# Designing a minibinder against a tetratricopeptide repeat protein

An arginine in a surface loop marks this site on a tetratricopeptide repeat-containing protein from Enterobacterales, offering both a positive charge and a long aliphatic stem. Serine, threonine and further arginines share the site with a helical patch of leucine, isoleucine and methionine.

Target sequence: MPGLNPLIISKINEANNLYKDGDIDGAVKSYITILDELDEAPGGRYKSTEARLIVMSLYKIYFSREDFLLAKKWAEEAFKFDVPERATSELINLGAAHLKLGEFNEAYECFLKAYEKGNQRAFREEDPVNRHGFNRHLRVI

Starting minibinder, 65 residues: MPRSKLTNQEVDILLEYIDEAPPDSRAALDAVAEMMGIAPEDRSRLIDRLLEEYERGNVDAIIED

In silico complex, binder last:
């Protein structure tokens, strides 16, 4: 596993604190600034575990604020990283954003791929309606 | 109320570290959990629970309480 940079960890934790304190715009600006800094590193941001975590945090922020177009953008950004074979959260996140945007075929495709990688694990913590509807489709398959 | 379970995203990230963990990997897991925003009072319990399920050889099972 690539080593974590203590200075970057500290900056991420400061941005997390801004978010917890209700300064959402400040948190987002800080996350983007850290991403820009990581672009300067060898291999760019897409080789950074810290950047992957930031991208996931940005997705969660925009999704929770119901900005589903920006949530979709950051869910798509996550696919530019080296995604581990067993990881399913990128697919669930993109599928959820598609679903909120009324892009139902795209959402179903994401959920099907996530199930193929992680079975029931992929759907923990997700909307029960999505899990139930997807599981019924899988019985046919 | 204490937080009862990890999200799918949190599980994905932590499992990556557990799969590749060097002999003393707990400090790395704690640092990653902190960066993901997991509260200090929840970290040990939630990480311990995940490690127990991992040791049972059931990485694809849903982590439930």
């Amino acid at each position: 596993m690539p080593g974590l940079n203590p200075l970057i960890i500290s900056k991420i934790n400061e941005a997390n604190n801004l978010y917890k304190d209700g300064d959402i715009d400040g948190a987002v600006k800080s996350y983007i600034t850290i991403l820009d800094e990581l672009d300067e590193a060898p291999g760019g941001r897409y080789k950074s575990t810290e950047a992957r975590l930031i991208v996931m945090s940005l997705y969660k922020i925009y999704f929770s604020r119901e900005d589903f177009l920006l949530a979709k953008k950051w869910a798509e950004e996550a696919f530019k990283f080296d995604v581990p074979e067993r990881a399913t959260s990128e697919l669930i996140n993109l599928g959820a954003a598609h679903l909120k945007l009324g892009e139902f075929n795209e959402a179903y495709e994401c959920f099907l791929k996530a199930y193929e990688k992680g079975n029931q694990r992929a759907f923990r913590e997700e909307d029960p309606v999505n899990r139930h509807g997807f599981n019924r489709h899988l019985r046919v398959i | 109320m204490p937080r009862s379970k990890l999200t799918n995203q949190e599980v994905d990230i932590l499992l990556e570290y557990i799969d590749e963990a060097p002999p003393d990997s707990r400090a790395a897991l704690d640092a990653v959990a902190e960066m993901m925003g997991i509260a200090p009072e929840d970290r040990s319990r939630l990480i311990d629970r995940l490690l127990e399920e991992y040791e049972r050889g059931n990485v694809d099972a849903i982590i439930e309480d």

All structures and binding outcomes here come from prediction, not experiment. The binder's first helix lies along the target's Leu53, Met56 and the stretch from Pro84 to Glu90, while its second helix meets the target's Ile9, Ile12 and Asn13. Every mutation is in the binder, and each variant is compared with the parent sequence, the best design so far.

## Variant 1

Met35 to Tyr, Val59 to Trp and Ile63 to Tyr together underperform in silico. In the parent, Met35 of helix 2 nestles among the target's Leu4, Ile9, Ile12, Glu50 and Leu53, while the two loop residues only graze target arginines. The variant has no reliable modelled pose. A rigid ring may fit poorly where flexible methionine lay, although either bulky loop mutation could contribute.

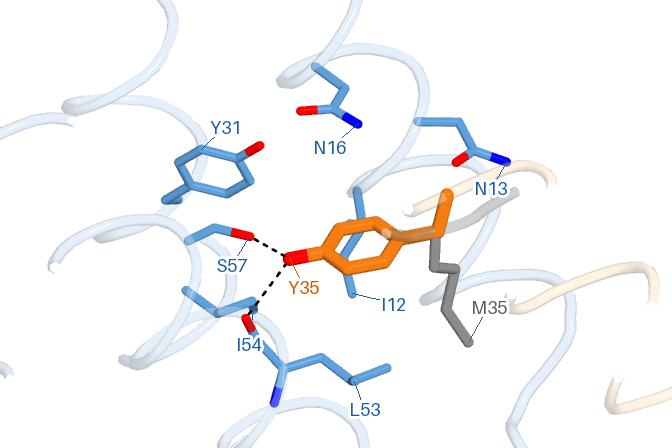
Met35 to Tyr near the target's Ile12, Asn16 and Leu53, with the old side chain gray, the new one orange and target residues blue. Here and below, any dashes link polar atoms that lie close in one sampled model; the text counts only contacts that most of the models share.

## Variant 2

Leu15 to Lys with Glu34 to Arg is predicted to weaken binding. Leu15, in helix 1, rests against the target's Arg86, and Glu34, in helix 2, hydrogen-bonds to the target's Asn13. No dependable pose emerges. Lysine beside arginine could be repulsive, and Arg34 cannot accept a hydrogen bond as glutamate can.

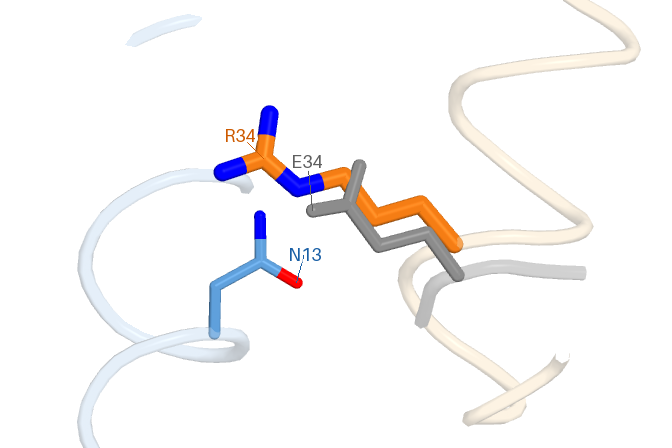
Glu34 to Arg beside the target's Asn13.

## Variant 3

With Gln9 to Ala and Ile13 to Phe, predicted affinity increases. Both lie in helix 1. Phe13 keeps isoleucine's contacts with the target's Leu53 and Met56 and also reaches Arg52, whereas Ala9 largely withdraws from the target's Met56 and Ser89. Broader coverage by the ring plausibly outweighs the loss of a salt bridge from binder Asp19 to target Arg86. This variant becomes the parent.

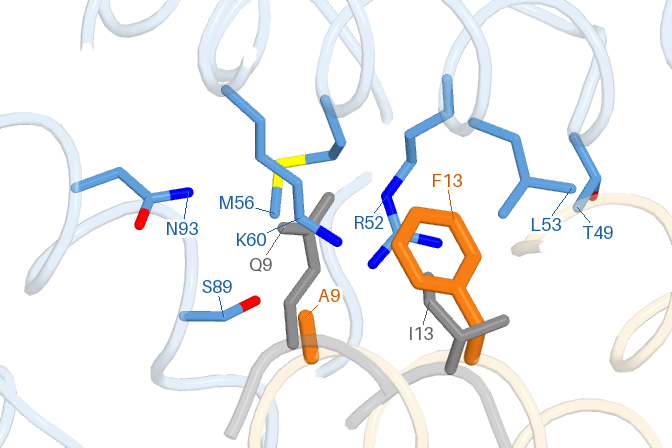
Ile13 to Phe and Gln9 to Ala, with the target's Arg52, Leu53, Met56 and Ser89.

## Variant 4

The combination of Asn8 to Val, Ala21 to Gly and Asp24 to Glu outperforms the parent in silico. In helix 1, position 8 trades a hydrogen bond to the target's Thr88 for packing against Thr88, Ser89 and Ile92. The pose shifts, and the backbone of binder Leu15 bonds to target Arg86. Valine's nonpolar contact may help, but positions 21 and 24, though without lasting target contacts, could affect the fold. All three mutations are carried forward.

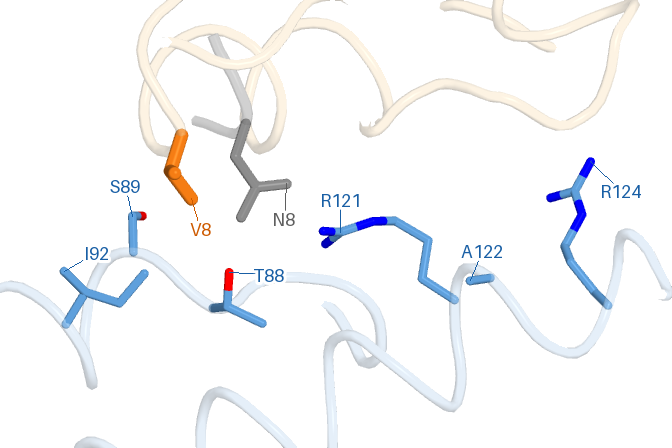
Asn8 to Val near the target's Thr88, Ser89 and Ile92.

## Variant 5

Ala27 to Pro, Asp30 to Glu and Glu64 to Ala sharply decrease predicted affinity. Pro27 touches the target's Met1 as alanine did, position 30 stays off the interface, and Ala64, in the tail, gains contact with target Glu125. Binder Val8 loses its packing. Proline may also strain helix 2, since it lacks a backbone amide hydrogen.

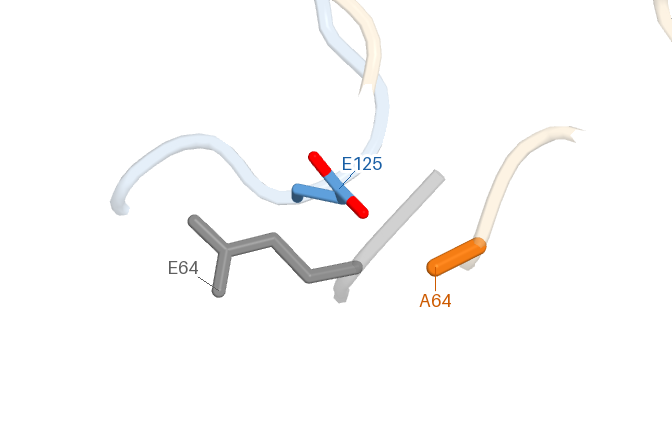
Glu64 to Ala beside the target's Glu125.

## Variant 6

Met35 to Leu with Asp60 to Glu is predicted to weaken binding greatly. The parent uses Met35 against the target's Ile9, Ile12 and Leu53, and loop residue Asp60 in a salt bridge to target Arg121. Although hydrophobicity and charge are conserved, the variant cannot be placed with confidence. Leucine's branching or glutamate's extra length may spoil the fit.

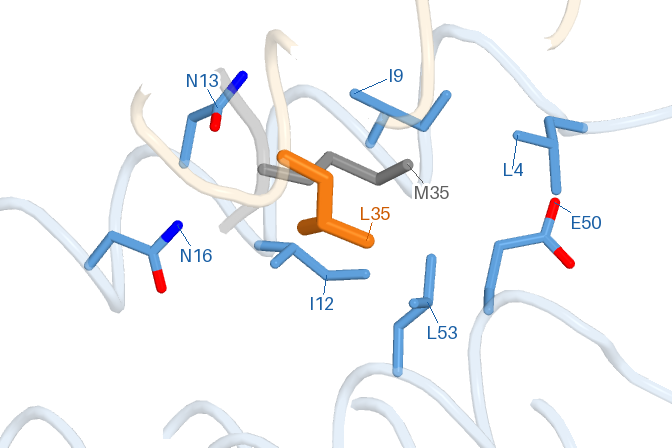
Met35 to Leu among the target's Ile9, Ile12 and Leu53.

## Variant 7

A variant carrying Pro22 to Gly, Ala27 to Pro and Glu64 to Ala underperforms in silico. Ala64 again meets the target's Glu125, but in a shifted pose Pro27 leaves target Met1, Val8 leaves target Thr88 and Ile92, and Phe13 leaves target Thr49. Loop position 22 has no stable contact before or after. Loosening that loop while putting proline in helix 2 may disturb the helices' alignment.

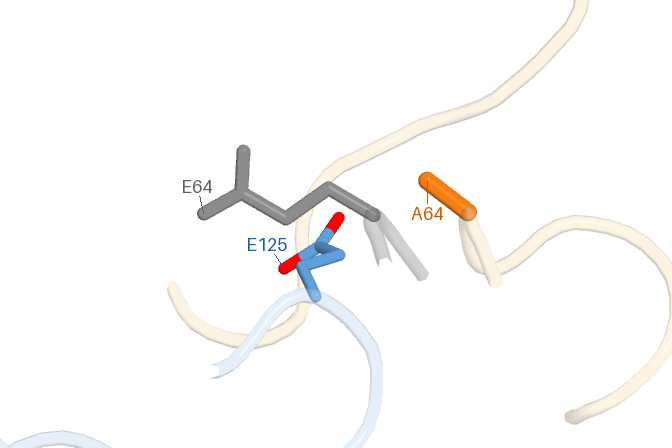
Glu64 to Ala with the target's Glu125.

## Variant 8

For Leu15 to Ala, Ser44 to Ala and Glu64 to Ala, predicted affinity decreases steeply. The binder moves, position 15 loses its backbone bond to the target's Arg86, and Val8 loses its packing. The Ala64 backbone now bonds to target Arg136, outside the main site. Position 44, in helix 3, stays clear of the target, so any effect it has is probably indirect.

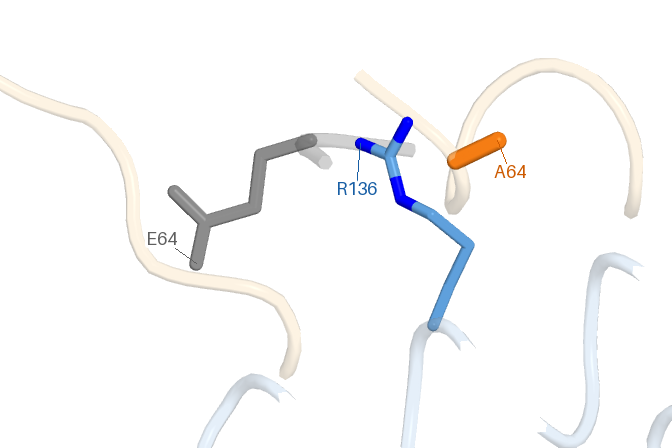
Glu64 to Ala near the target's Arg136, with the old binder laid onto the new pose.

## Variant 9

Met35 to Val, Met36 to Lys and Gly57 to Asn underperform by a wide margin in silico. Both parent methionines contact the target's Leu53, while loop residue Gly57 only brushes target Glu125. No credible pose is found. Valine may be too short to reach the target's Ile9 and Ile12, and lysine would bring charge to a nonpolar surface.

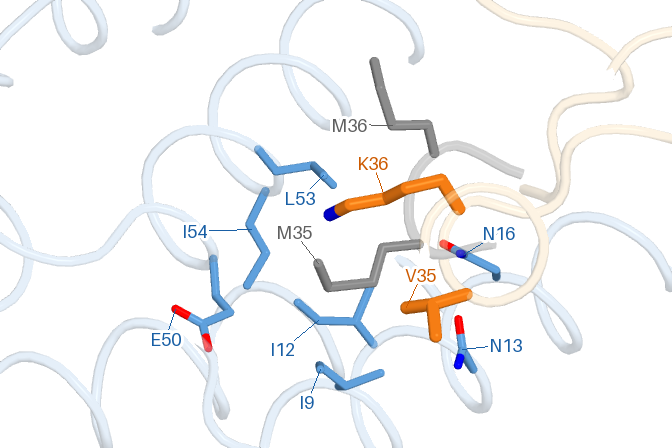
Met35 to Val and Met36 to Lys near the target's Ile9, Ile12 and Leu53, with the variant laid onto the earlier pose.

## Variant 10

Val8 to Asn, Ala9 to Gln and Phe13 to Ile restore three starting residues and are predicted to weaken binding substantially. In a shifted pose, Asn8 regains its hydrogen bond to the target's Thr88 and Gln9 bonds to target Lys60, but Ile13 misses the target's Thr49 and Arg52, which phenylalanine covered. Nonpolar packing seems worth more here than these hydrogen bonds, though no single reversion is isolated.

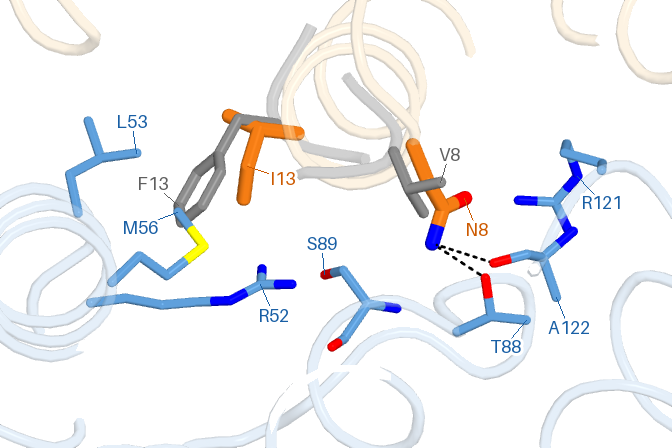
Val8 to Asn and Phe13 to Ile, with the target's Thr88, Arg52, Leu53 and Met56.

## Variant 11

With Asp12 to Gly, Glu34 to Asn and Met36 to Leu, predicted affinity falls far below the parent's. Asp12, in helix 1, hydrogen-bonds to the backbone of the target's Thr88 and Ser89 and to the Ser89 side chain. Glycine cannot supply these bonds, and the pose becomes uncertain. The helix 2 mutations may also disturb contacts with the target's Asn13 and Leu53.

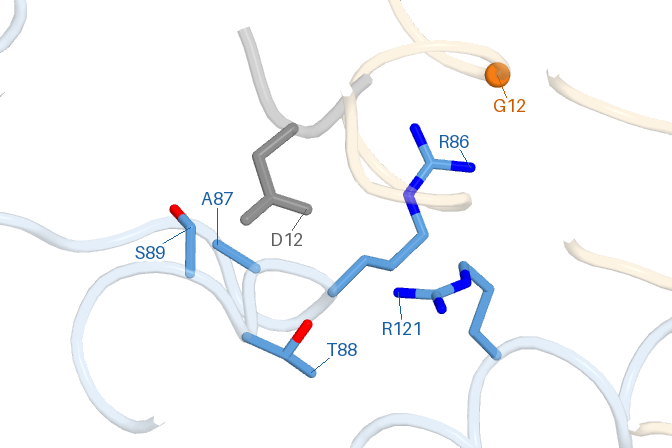
Asp12 to Gly near the target's Thr88 and Ser89, with the variant laid onto the earlier pose.

## Variant 12

Ser4 to Asp, Leu15 to Ala and Glu64 to Ala are predicted to strengthen binding. The pose shifts: Val8 loses its packing and position 15 its backbone bond, but Asp12 gains a salt bridge to the target's Arg86, and Thr7 and Ala64 meet target Glu125.

Variant 8 shares both alanines, so they alone do not explain the gain. Asp4, in the opening loop, makes no persistent contact, though its charge may suit the arginine-rich site. This variant becomes the parent.

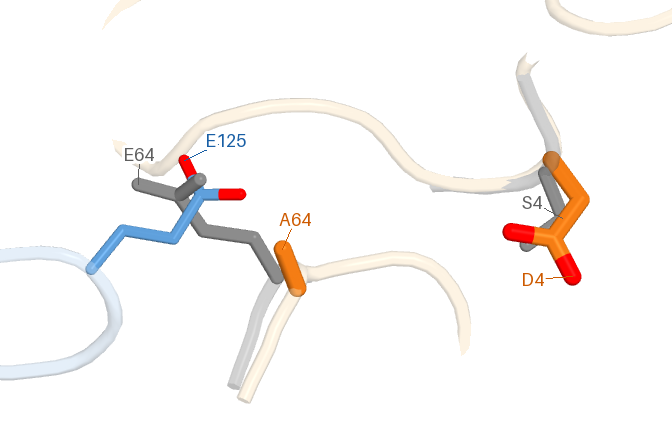
Glu64 to Ala and Ser4 to Asp, with the target's Glu125 and the old binder laid onto the new pose.

## Variant 13

Thr7 to Gln, Asp12 to Leu and Glu16 to Gln heavily underperform in silico. In the parent, loop residue Thr7 touches the target's Glu125 and Glu16 of helix 1 touches target Pro84. The variant yields no trustworthy pose. Leucine resembles aspartate in shape but can form neither its side-chain hydrogen bonds nor its salt bridge to target Arg86, a likely cause.

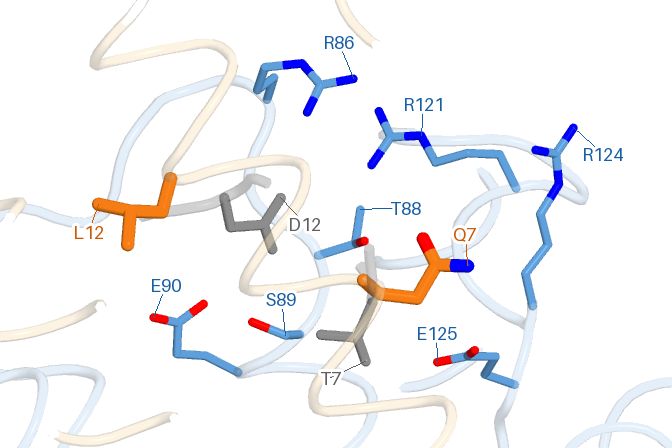
Asp12 to Leu and Thr7 to Gln near the target's Arg86, Ser89 and Glu125, with the variant laid onto the earlier pose.

## Variant 14

Predicted affinity drops sharply with Thr7 to Val, Asp12 to Arg and Glu16 to Lys. Again the binder finds no well-defined placement. A positive residue at 12 might have suited the target's nearby Glu90, but both charge reversals probably face repulsion from target Arg86, and arginine cannot accept the backbone hydrogen bonds that aspartate does.

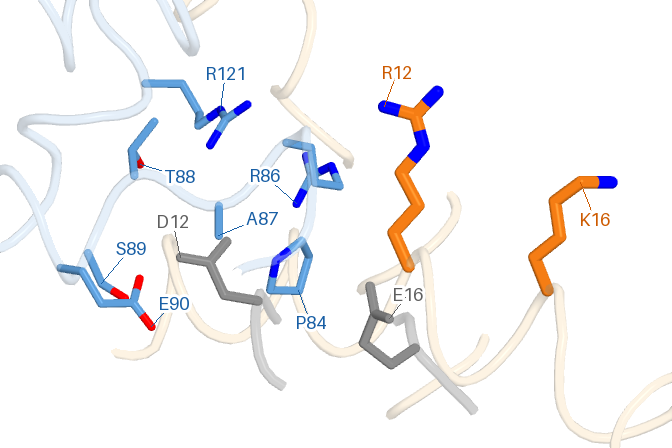
Asp12 to Arg and Glu16 to Lys near the target's Pro84, Arg86 and Glu90, with the variant laid onto the earlier pose.

## Variant 15

Thr7 to Glu, Asp12 to Glu and Ile63 to Met are predicted to weaken binding severely. In a shifted pose, Glu12 bonds to the target's Thr88 and pairs with Arg121, but loses the Arg86 bridge and the backbone bonds. Glu7 leaves target Glu125, and Met63 gives up isoleucine's contacts with target Arg121 and Arg124. Charge alone appears insufficient at position 12, although the other losses may matter too.

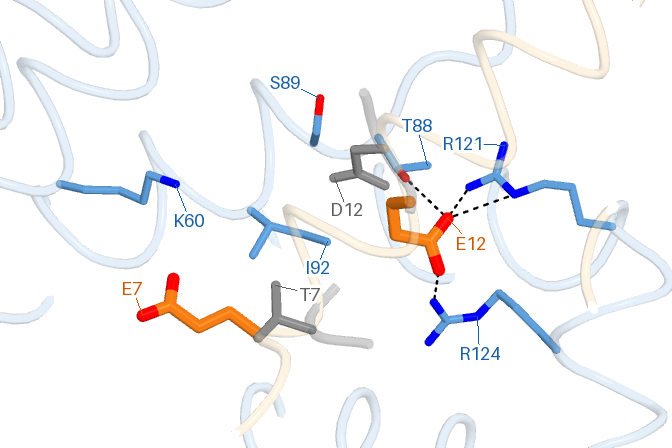
Asp12 to Glu and Thr7 to Glu, with the target's Lys60, Thr88 and Arg121 and the old binder laid onto the new pose.

## Variant 16

Phe13 to Gln, Glu24 to Asp and Met35 to Ala leave predicted affinity much lower. Position 24 has no regular target contact in the parent, whereas Phe13 and Met35 both pack against the target's Leu53 and its neighbours. No convincing pose remains, plausibly because polar glutamine and small alanine strip nonpolar contact from both helices at once.

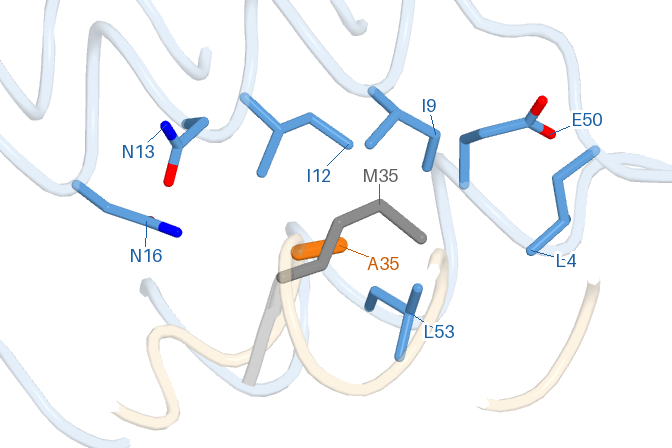
Met35 to Ala among the target's Ile9, Ile12, Glu50 and Leu53.

## What the predictions favor

The best design is variant 12, which retains the mutations of variants 3 and 4. It far outperforms the starting sequence in silico, and its modelled interface is confident.

Final sequence: MPRDKLTVAEVDFLAEYIDEGPPESRAALDAVAEMMGIAPEDRSRLIDRLLEEYERGNVDAIIAD

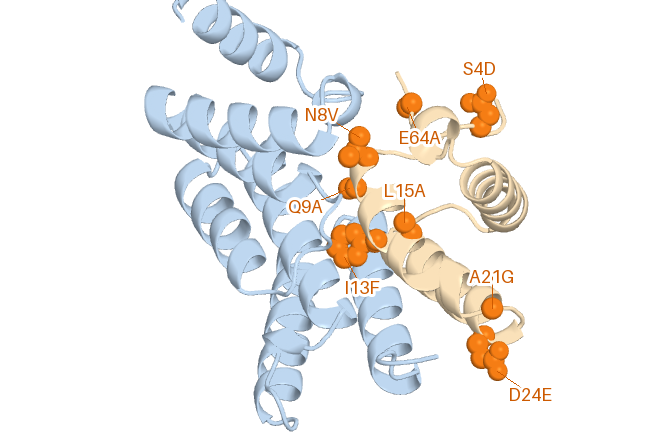
The final complex, with the target pale blue, the binder pale orange and side chains that differ from the start as orange spheres.

Because mutations come in groups, individual preferences remain inferences. The predictions favor a short acid at binder position 12, where aspartate engages the target's Arg86, Thr88 and Ser89. They favor an aromatic ring at 13 over the target's Arg52, Leu53 and Met56, and a long, unbranched methionine at 35 against the target's Ile9, Ile12 and Leu53.

Around this core, binder Tyr17 and Glu34 hydrogen-bond to the target's Thr49 and Asn13, Met36 adds packing on target Leu53, and Asp60 and Ile63 engage the target's arginines. Val8 is retained but no longer packs on the target.

The changes to avoid, by these predictions, are replacing binder Asp12 or Met35 even with close relatives, giving up the ring at 13, placing proline at 27, and bringing positive charge near the target's Arg86.